The starting design was a nanobody of 121 residues, set against a DUF5640 domain-containing protein from Planococcaceae.

Target sequence: MKWMRVLPIVLLTFLLAACGDSQLNLEGEWDANGSDGVAGSFDFKNNDLLTMDFGAMKFSYEWEVKGNQLHIVDKKDGEVKRDYFYEIEQHDKENITLYELDEDGKRVEGATIKLSK

Starting design: QVQLVESGGGLVQAGDSLRLSCAASGLTDDIDYLGWFRQAPGREREFVASILLDDGDTYGTDSVKGRFAISRDNAKNTMYLQMNSLKPEDTAVYYCAAVEMPSPLTFKYYWGQGTQVTVSS

This is the structural model for those sequences.
Amino acid sequence: MKWMRVLPIVLLTFLLAACGDSQLNLEGEWDANGSDGVAGSFDFKNNDLLTMDFGAMKFSYEWEVKGNQLHIVDKKDGEVKRDYFYEIEQHDKENITLYELDEDGKRVEGATIKLSK
Amino acid sequence: QVQLVESGGGLVQAGDSLRLSCAASGLTDDIDYLGWFRQAPGREREFVASILLDDGDTYGTDSVKGRFAISRDNAKNTMYLQMNSLKPEDTAVYYCAAVEMPSPLTFKYYWGQGTQVTVSS
Repeated sequence: MKWMRVLPIVLLTFLLAACGDSQLNLEGEWDANGSDGVAGSFDFKNNDLLTMDFGAMKFSYEWEVKGNQLHIVDKKDGEVKRDYFYEIEQHDKENITLYELDEDGKRVEGATIKLSK
Repeated sequence: QVQLVESGGGLVQAGDSLRLSCAASGLTDDIDYLGWFRQAPGREREFVASILLDDGDTYGTDSVKGRFAISRDNAKNTMYLQMNSLKPEDTAVYYCAAVEMPSPLTFKYYWGQGTQVTVSS
């Protein structure tokens, strides 16, 4: 298990003010661009399935949004093999930036994914 | 140390077949897949075909669909690319790769030195 943490307190404050739900604007297919120039397609399905298509490969993950955090889980045989946490910054309905978070809940320098429709 | 050595390239005519081999050594448990990429002069390196190490599923780019087939001999740690119905557009340096994905959209590549395939009309 790569890391198990949740909940920067900042998330609770913004969630209440926004009146949005945890799945606002993530569902569906996005063009994904990583900070190092890697591109792909992310499809966030309403049954908590996320498919990532990089042309060379397709991967399937479970996904969950709590407040402004995205949790992506890779399971094998019902066990978590690895997982990832991102802070969600929504610019508008069609543009989102994901900031990778470390074990302490802090943004990893230079590790971002831009989602666009 | 991951080492990848390609062989089997050469000069052939359009319509011919060719089989590329990639001898892999030092693969770690972190390697997610093996693949073939190619680079034609003046162009960026592009994906050709891949095989997942966990289940053996294969993927291929549309331009080689039905013509190229990737396979792996686990006992020899050797990956193959069978190339049939070759076209001049397939002319490129072909690279074997071992690839890790430690996080989404973050890839770490280990490259071979490449083997030249030239297809004449």

Positions are numbered sequentially along each chain, not by an antibody scheme. All structures and binding outcomes here are computed predictions rather than measurements.

The nanobody's CDR3 lay across a largely hydrophobic surface of strands and loops, with M101, S103, P104, L105 and F107 meeting target residues that included V38, F42, M52, F54, F59 and Y84. The binder's Y33, F47 and Y59 gathered around the target's A56 to K58, while its D32 and D54 formed salt bridges with the target's R82 and K81, respectively.

The first design made two CDR3 replacements, L to W at position 105 and F to Q at position 107. The leucine had nestled among target residues including G34, V38, F42, F54 and I113, and the phenylalanine had rested on V38 and F54. The model expected binding to hold. Tryptophan filled much the same site and hydrogen-bonded to the target's V38 backbone, while glutamine only grazed its F54. A gain may have offset a loss, and the start remained the working design.

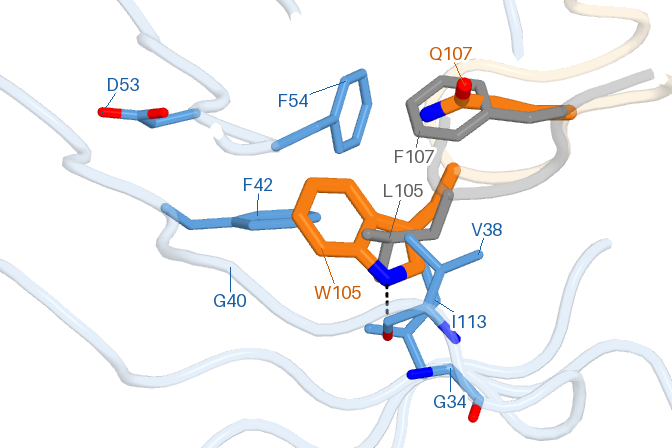
L to W at position 105 and F to Q at position 107 near the target's V38, F42 and F54, with old side chains gray, new ones orange and target residues blue. In every panel, a dashed line is a polar contact in that particular model; a bond that most other predictions lack is treated as absent in the text.

Next came S to M at position 103 and P to D at position 104. Both old residues had touched the target's Y84, and the proline also met M52. This variant was predicted to bind worse and was dropped. It could not be placed reliably on the target, though burying an aspartate among hydrophobic side chains is a plausible cost.

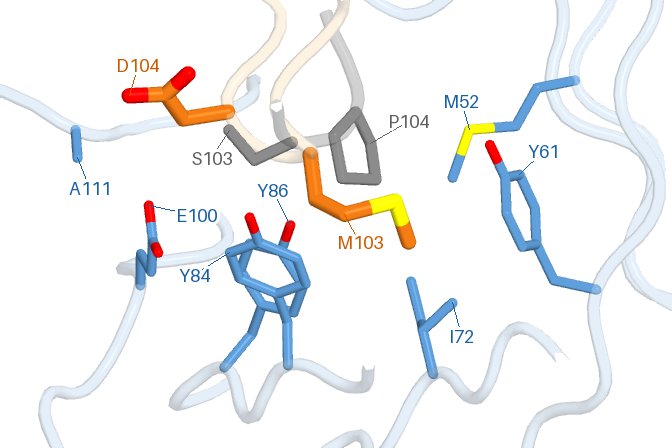
S to M at position 103 and P to D at position 104, with the target's M52, Y84 and Y86.

In CDR2, a design combined L to M at position 52 with Y to T at position 59. The leucine had lacked a steady contact, whereas the tyrosine had lain along the target's A56, M57 and K58. The predicted outlook was neutral, so neither was kept. Methionine reached the target's F59, but threonine retained only A56, and the binder's D54 lost its salt bridge. These and other shifts may have balanced out.

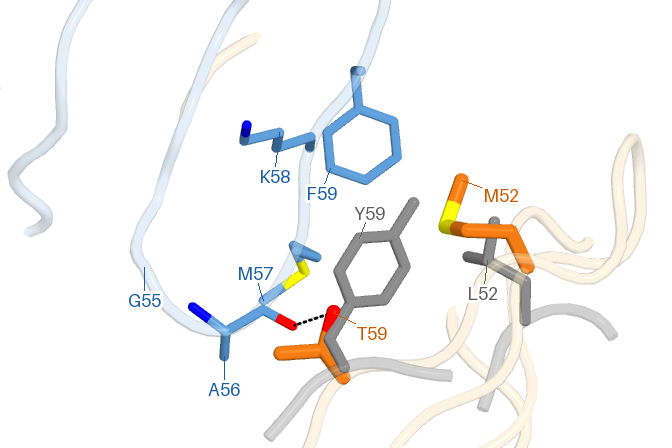
L to M at position 52 and Y to T at position 59, beside the target's A56 through F59.

A single CDR1 replacement, Y to R at position 33, changed a ring that had leaned on the target's M57. The model rated it inferior to the working design, and it was discarded. No dependable pose emerged, but a flexible, charged arginine is probably a poor substitute for an aromatic face against methionine.

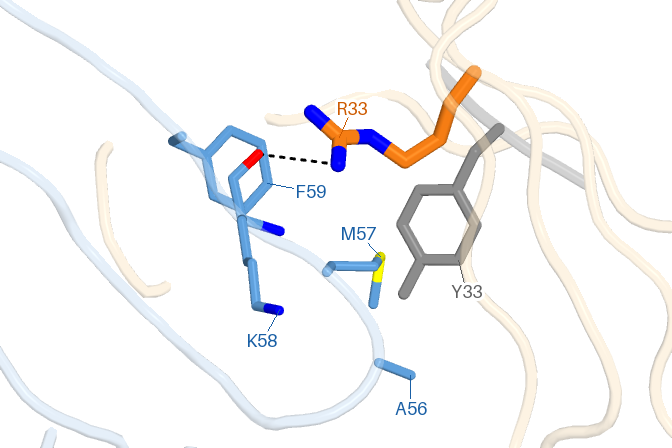
Y to R at position 33, near the target's M57, K58 and F59.

The next design carried P to K at position 104 and L to I at position 105, where the old residues had covered the target's M52 and Y84 and the patch around F42 and F54. A large loss in affinity was predicted, and the pair was rejected. The pose was again uncertain. Charge at position 104 was a suspect, as with aspartate, although neither charged residue was tested alone.

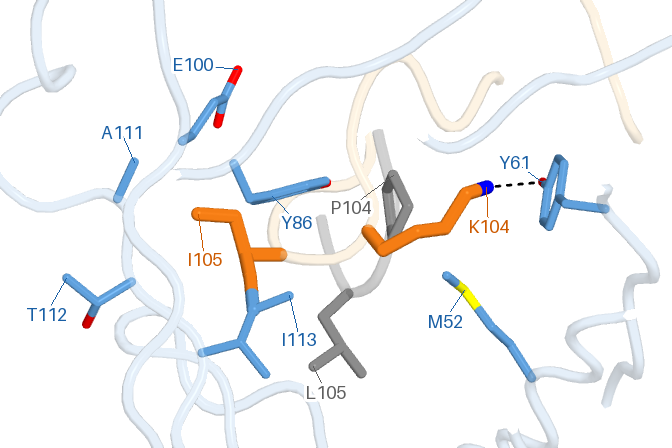
P to K at position 104 and L to I at position 105, with the target's M52, Y86 and I113.

Another design paired T to N at position 106, which had brushed the target's D36, with F to Y at position 107, over its V38 and F54. The model expected binding to fall, and the working design stood. Asparagine made only glancing contact with the target's S35 and E100, and tyrosine kept V38 but left F54. The added hydroxyl may have suited this nonpolar spot poorly.

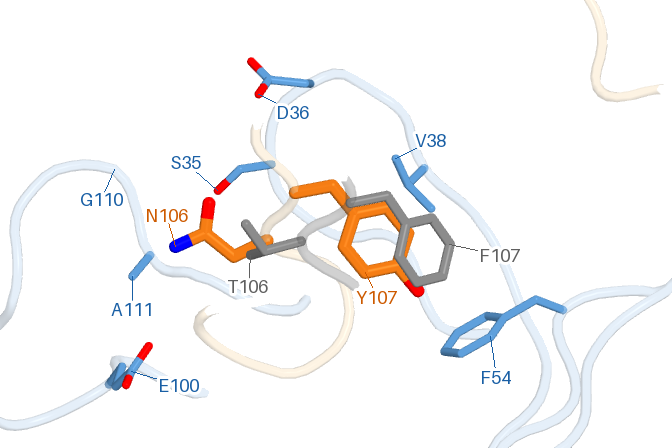
T to N at position 106 and F to Y at position 107, near the target's D36, V38 and F54.

Then came S to R at position 103 and P to I at position 104, again changing the residues against the target's Y84 and M52. The variant was predicted to bind better and became the working design. Arginine formed a salt bridge with the target's E100, and isoleucine reached into a pocket lined by F42, M52, I72, Y84, Y86 and I113. Fuller hydrophobic packing and charge pairing could each have contributed.

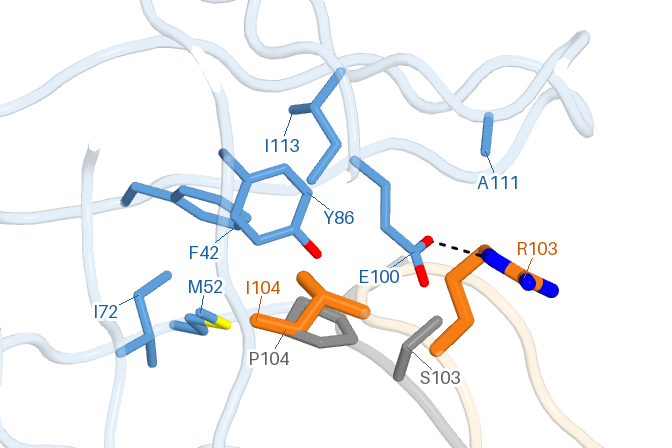
S to R at position 103 and P to I at position 104, with the target's F42, M52, I72, Y86 and E100.

The following design made P to V at position 102 and T to V at position 106. The old residues had only skimmed the target's Y84 and D36, respectively. The predicted outlook was positive, and both replacements were carried forward. Neither valine held a steady contact, so the contacts do not explain the gain; an effect on loop shape is possible.

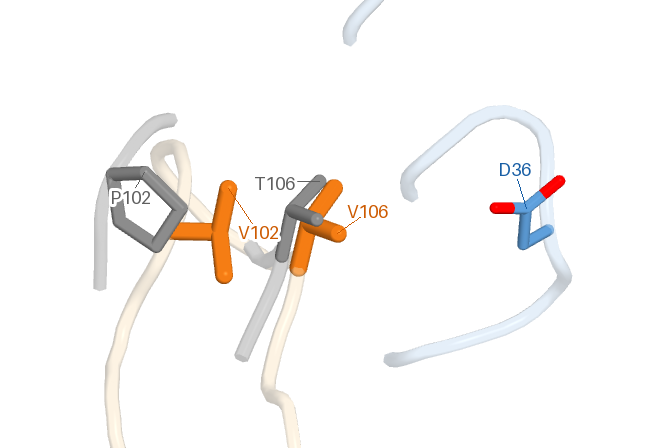
P to V at position 102 and T to V at position 106, with the target's D36.

Two charged residues were then exchanged, D to Y at position 32 and R to N at position 103. The aspartate had touched the target's F59 and paired with K81 and R82, and the arginine had paired with E100. In the model, the result was far inferior to the working design and was set aside. Tyrosine kept F59 and hydrogen-bonded to the target's D74, while asparagine hydrogen-bonded to Y86 and E100. These bonds apparently could not make up for the lost salt bridges, perhaps especially those to the target's basic patch.

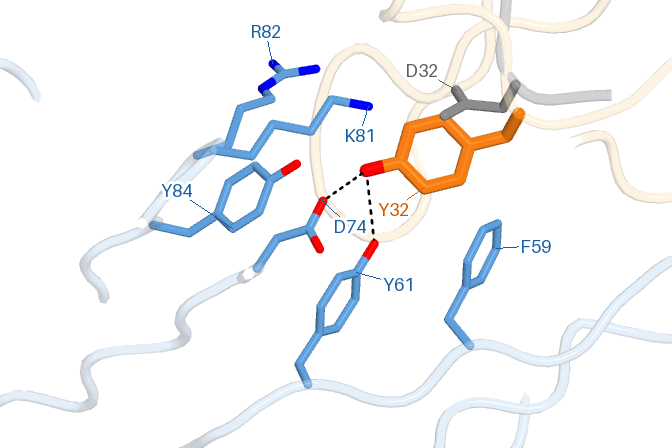
D to Y at position 32, near the target's F59, D74, K81 and R82.

Next were L to I at position 52, which by now touched the target's M57, and F to Y at position 107, over V38 and F54. A loss in affinity was predicted, and neither was adopted. Isoleucine kept M57, but tyrosine traded the target's F54 for M57, and the binder's D32 lost its bridge to K81. Both designs with this tyrosine had slipped off F54, which casts suspicion on it without isolating it.

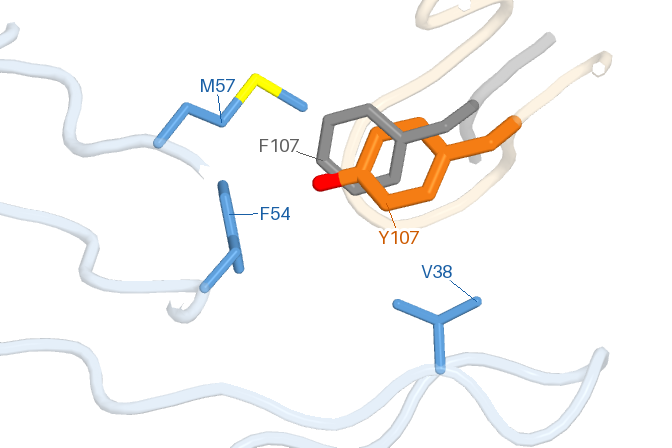
F to Y at position 107, with the target's V38, F54 and M57.

L to A at position 105 trimmed the side chain that had spread from the target's G34 and V38 to F42, F54 and I113. The model expected binding to hold, and leucine stayed. Alanine touched only the target's V38 and F54, and the binder's D32 and M101 also lost contacts. The leucine's broad footprint apparently contributed less than its size suggested.

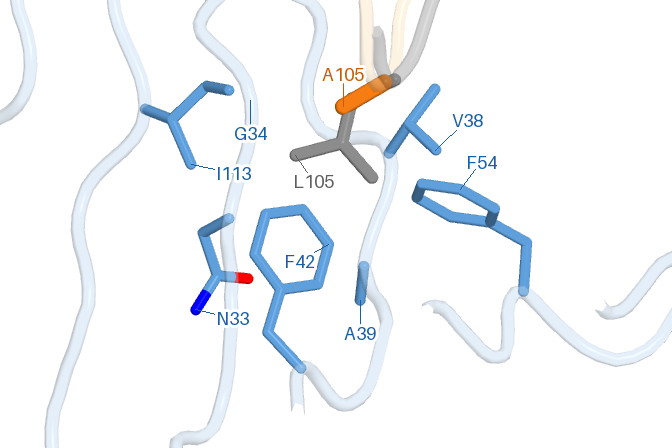
L to A at position 105, among the target's V38, F42, F54 and I113.

R to S at position 103 restored the starting residue in place of the arginine paired with the target's E100. The variant was predicted to bind about as well, and arginine was retained. Serine hydrogen-bonded to the same glutamate, so this salt bridge appeared dispensable. That points to I104 as the likelier source of the earlier joint gain, and to the removal of D32 as the likelier source of the large loss seen with N103.

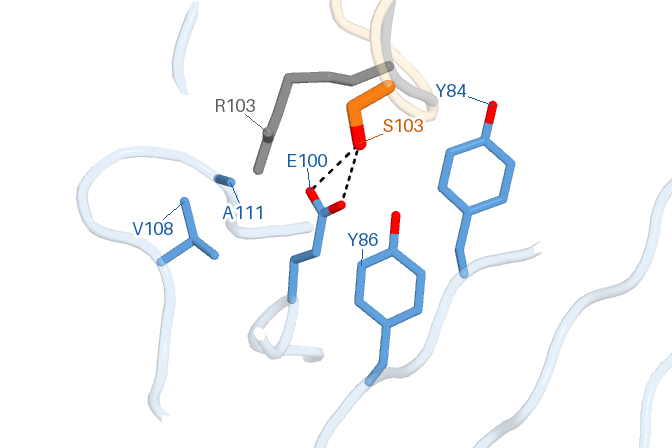
R to S at position 103, near the target's Y84, Y86 and E100.

L to T at position 105 put a small, branched, polar residue at the leucine's site beside the target's V38, F42 and F54. The predicted outlook was positive, and threonine entered the working design. It touched the target's G34, V38, F54 and I113. The binder's M101 gained the target's Y61, and F107 gained M57 and F59, although D32 lost K81. Threonine may have let the loop settle more closely; smallness alone seems insufficient, since alanine brought no gain.

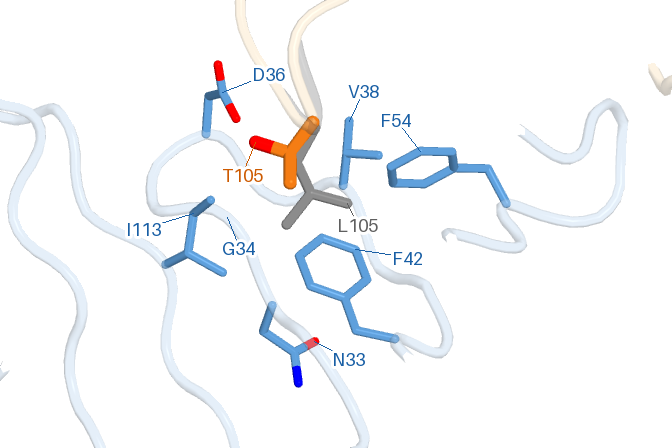
L to T at position 105, with the target's G34, V38, F54 and I113.

A further design joined D to F at position 54 with I to W at position 104. The aspartate had paired with the target's K81, and the isoleucine had occupied the pocket by F42, M52 and I72. The model judged it far inferior to the working design, which was kept. Phenylalanine lay against the target's K76 with no salt bridge. Tryptophan reached deeper, to L50, L70 and L98, but the binder's T105 came away from the target's G34 and V38. Lost charge pairing, a displaced loop or both could have been responsible.

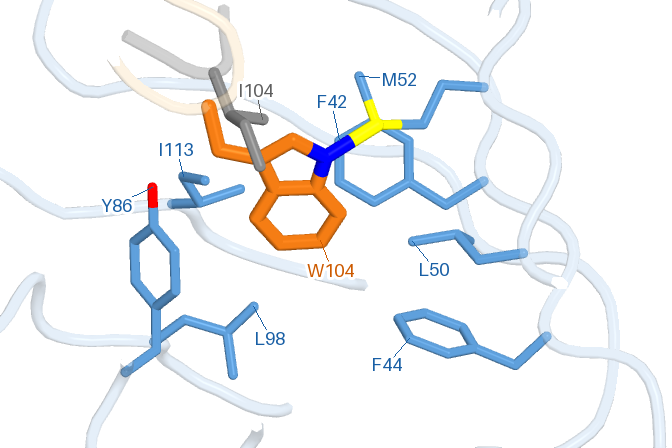
I to W at position 104, among the target's F42, L50, M52, Y86 and L98.

I to F at position 104 changed only the residue in that same pocket. A large loss in affinity was predicted, and isoleucine stayed. The ring met the target's Y61 but left F42, while the binder's M101 and F107 lost the contacts they had gained with T105. A rigid aromatic side chain here probably kept the neighboring residues from seating well.

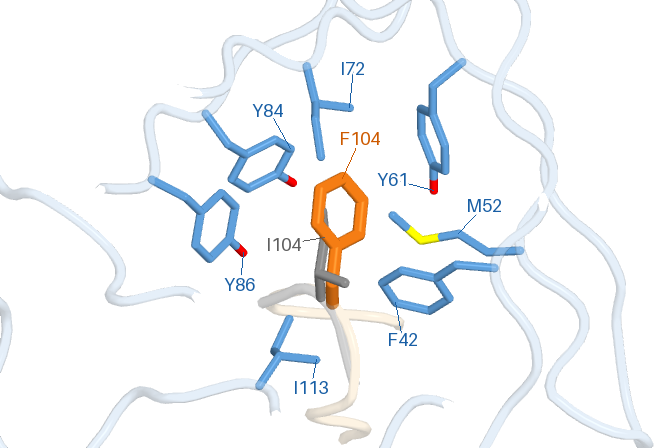
I to F at position 104, with the target's F42, M52, Y61 and I72.

Another design combined Y to L at position 59, which had lain on the target's M57 and K58, with V to I at position 99, which had no steady contact. The model expected binding to rise, and both were kept. Leucine and isoleucine each rested on the target's M57, and the binder's Y33 gained contact with F59 and a hydrogen bond to the K58 backbone. A snugger enclosure of the methionine is a likely reason, though the credit cannot be divided.

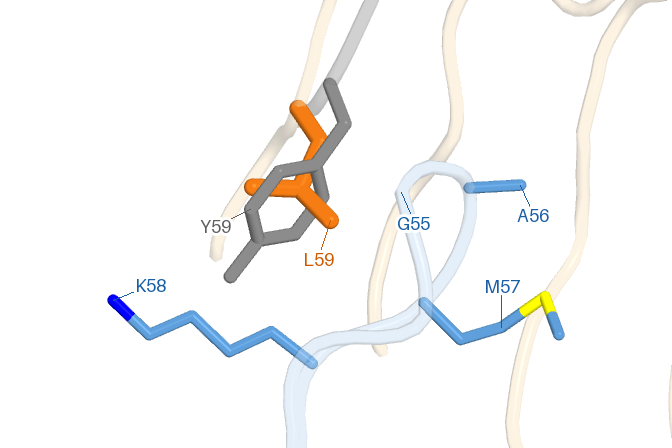
Y to L at position 59, beside the target's A56, M57 and K58.

This was the best design overall, with a confidently modelled interface and far better predicted binding than the start. It carried L59, I99, V102, R103, I104, T105 and V106 as replacements.

Final design: QVQLVESGGGLVQAGDSLRLSCAASGLTDDIDYLGWFRQAPGREREFVASILLDDGDTLGTDSVKGRFAISRDNAKNTMYLQMNSLKPEDTAVYYCAAIEMVRITVFKYYWGQGTQVTVSS

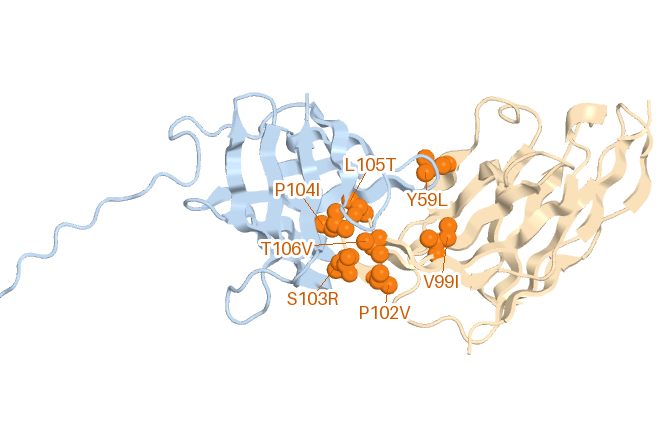
The final complex, with the target pale blue, the binder pale orange and side chains that differ from the start as orange spheres.

For this target, the predictions favor a branched aliphatic residue at binder position 104, filling the pocket around the target's F42, M52 and I72; designs with charged or aromatic residues there all fared worse. They favor threonine at 105, whose backbone hydrogen-bonded to the target's V38 backbone in the final model, and phenylalanine over tyrosine at 107, against the target's F54. Position 103 appears to accept either arginine or serine facing the target's E100, and the valines at 102 and 106 were favored together for unclear reasons.

Around the target's M57 and F59, the predictions favor close packing by the binder's Y33, L59, I99 and M101, and disfavor arginine at 33. They also support keeping aspartates at binder positions 32 and 54, facing the target's K76, K81 and R82, though these were only replaced alongside other residues. Above all, they favor side chains that let the whole CDR3 loop seat well over those that merely touch more of the target.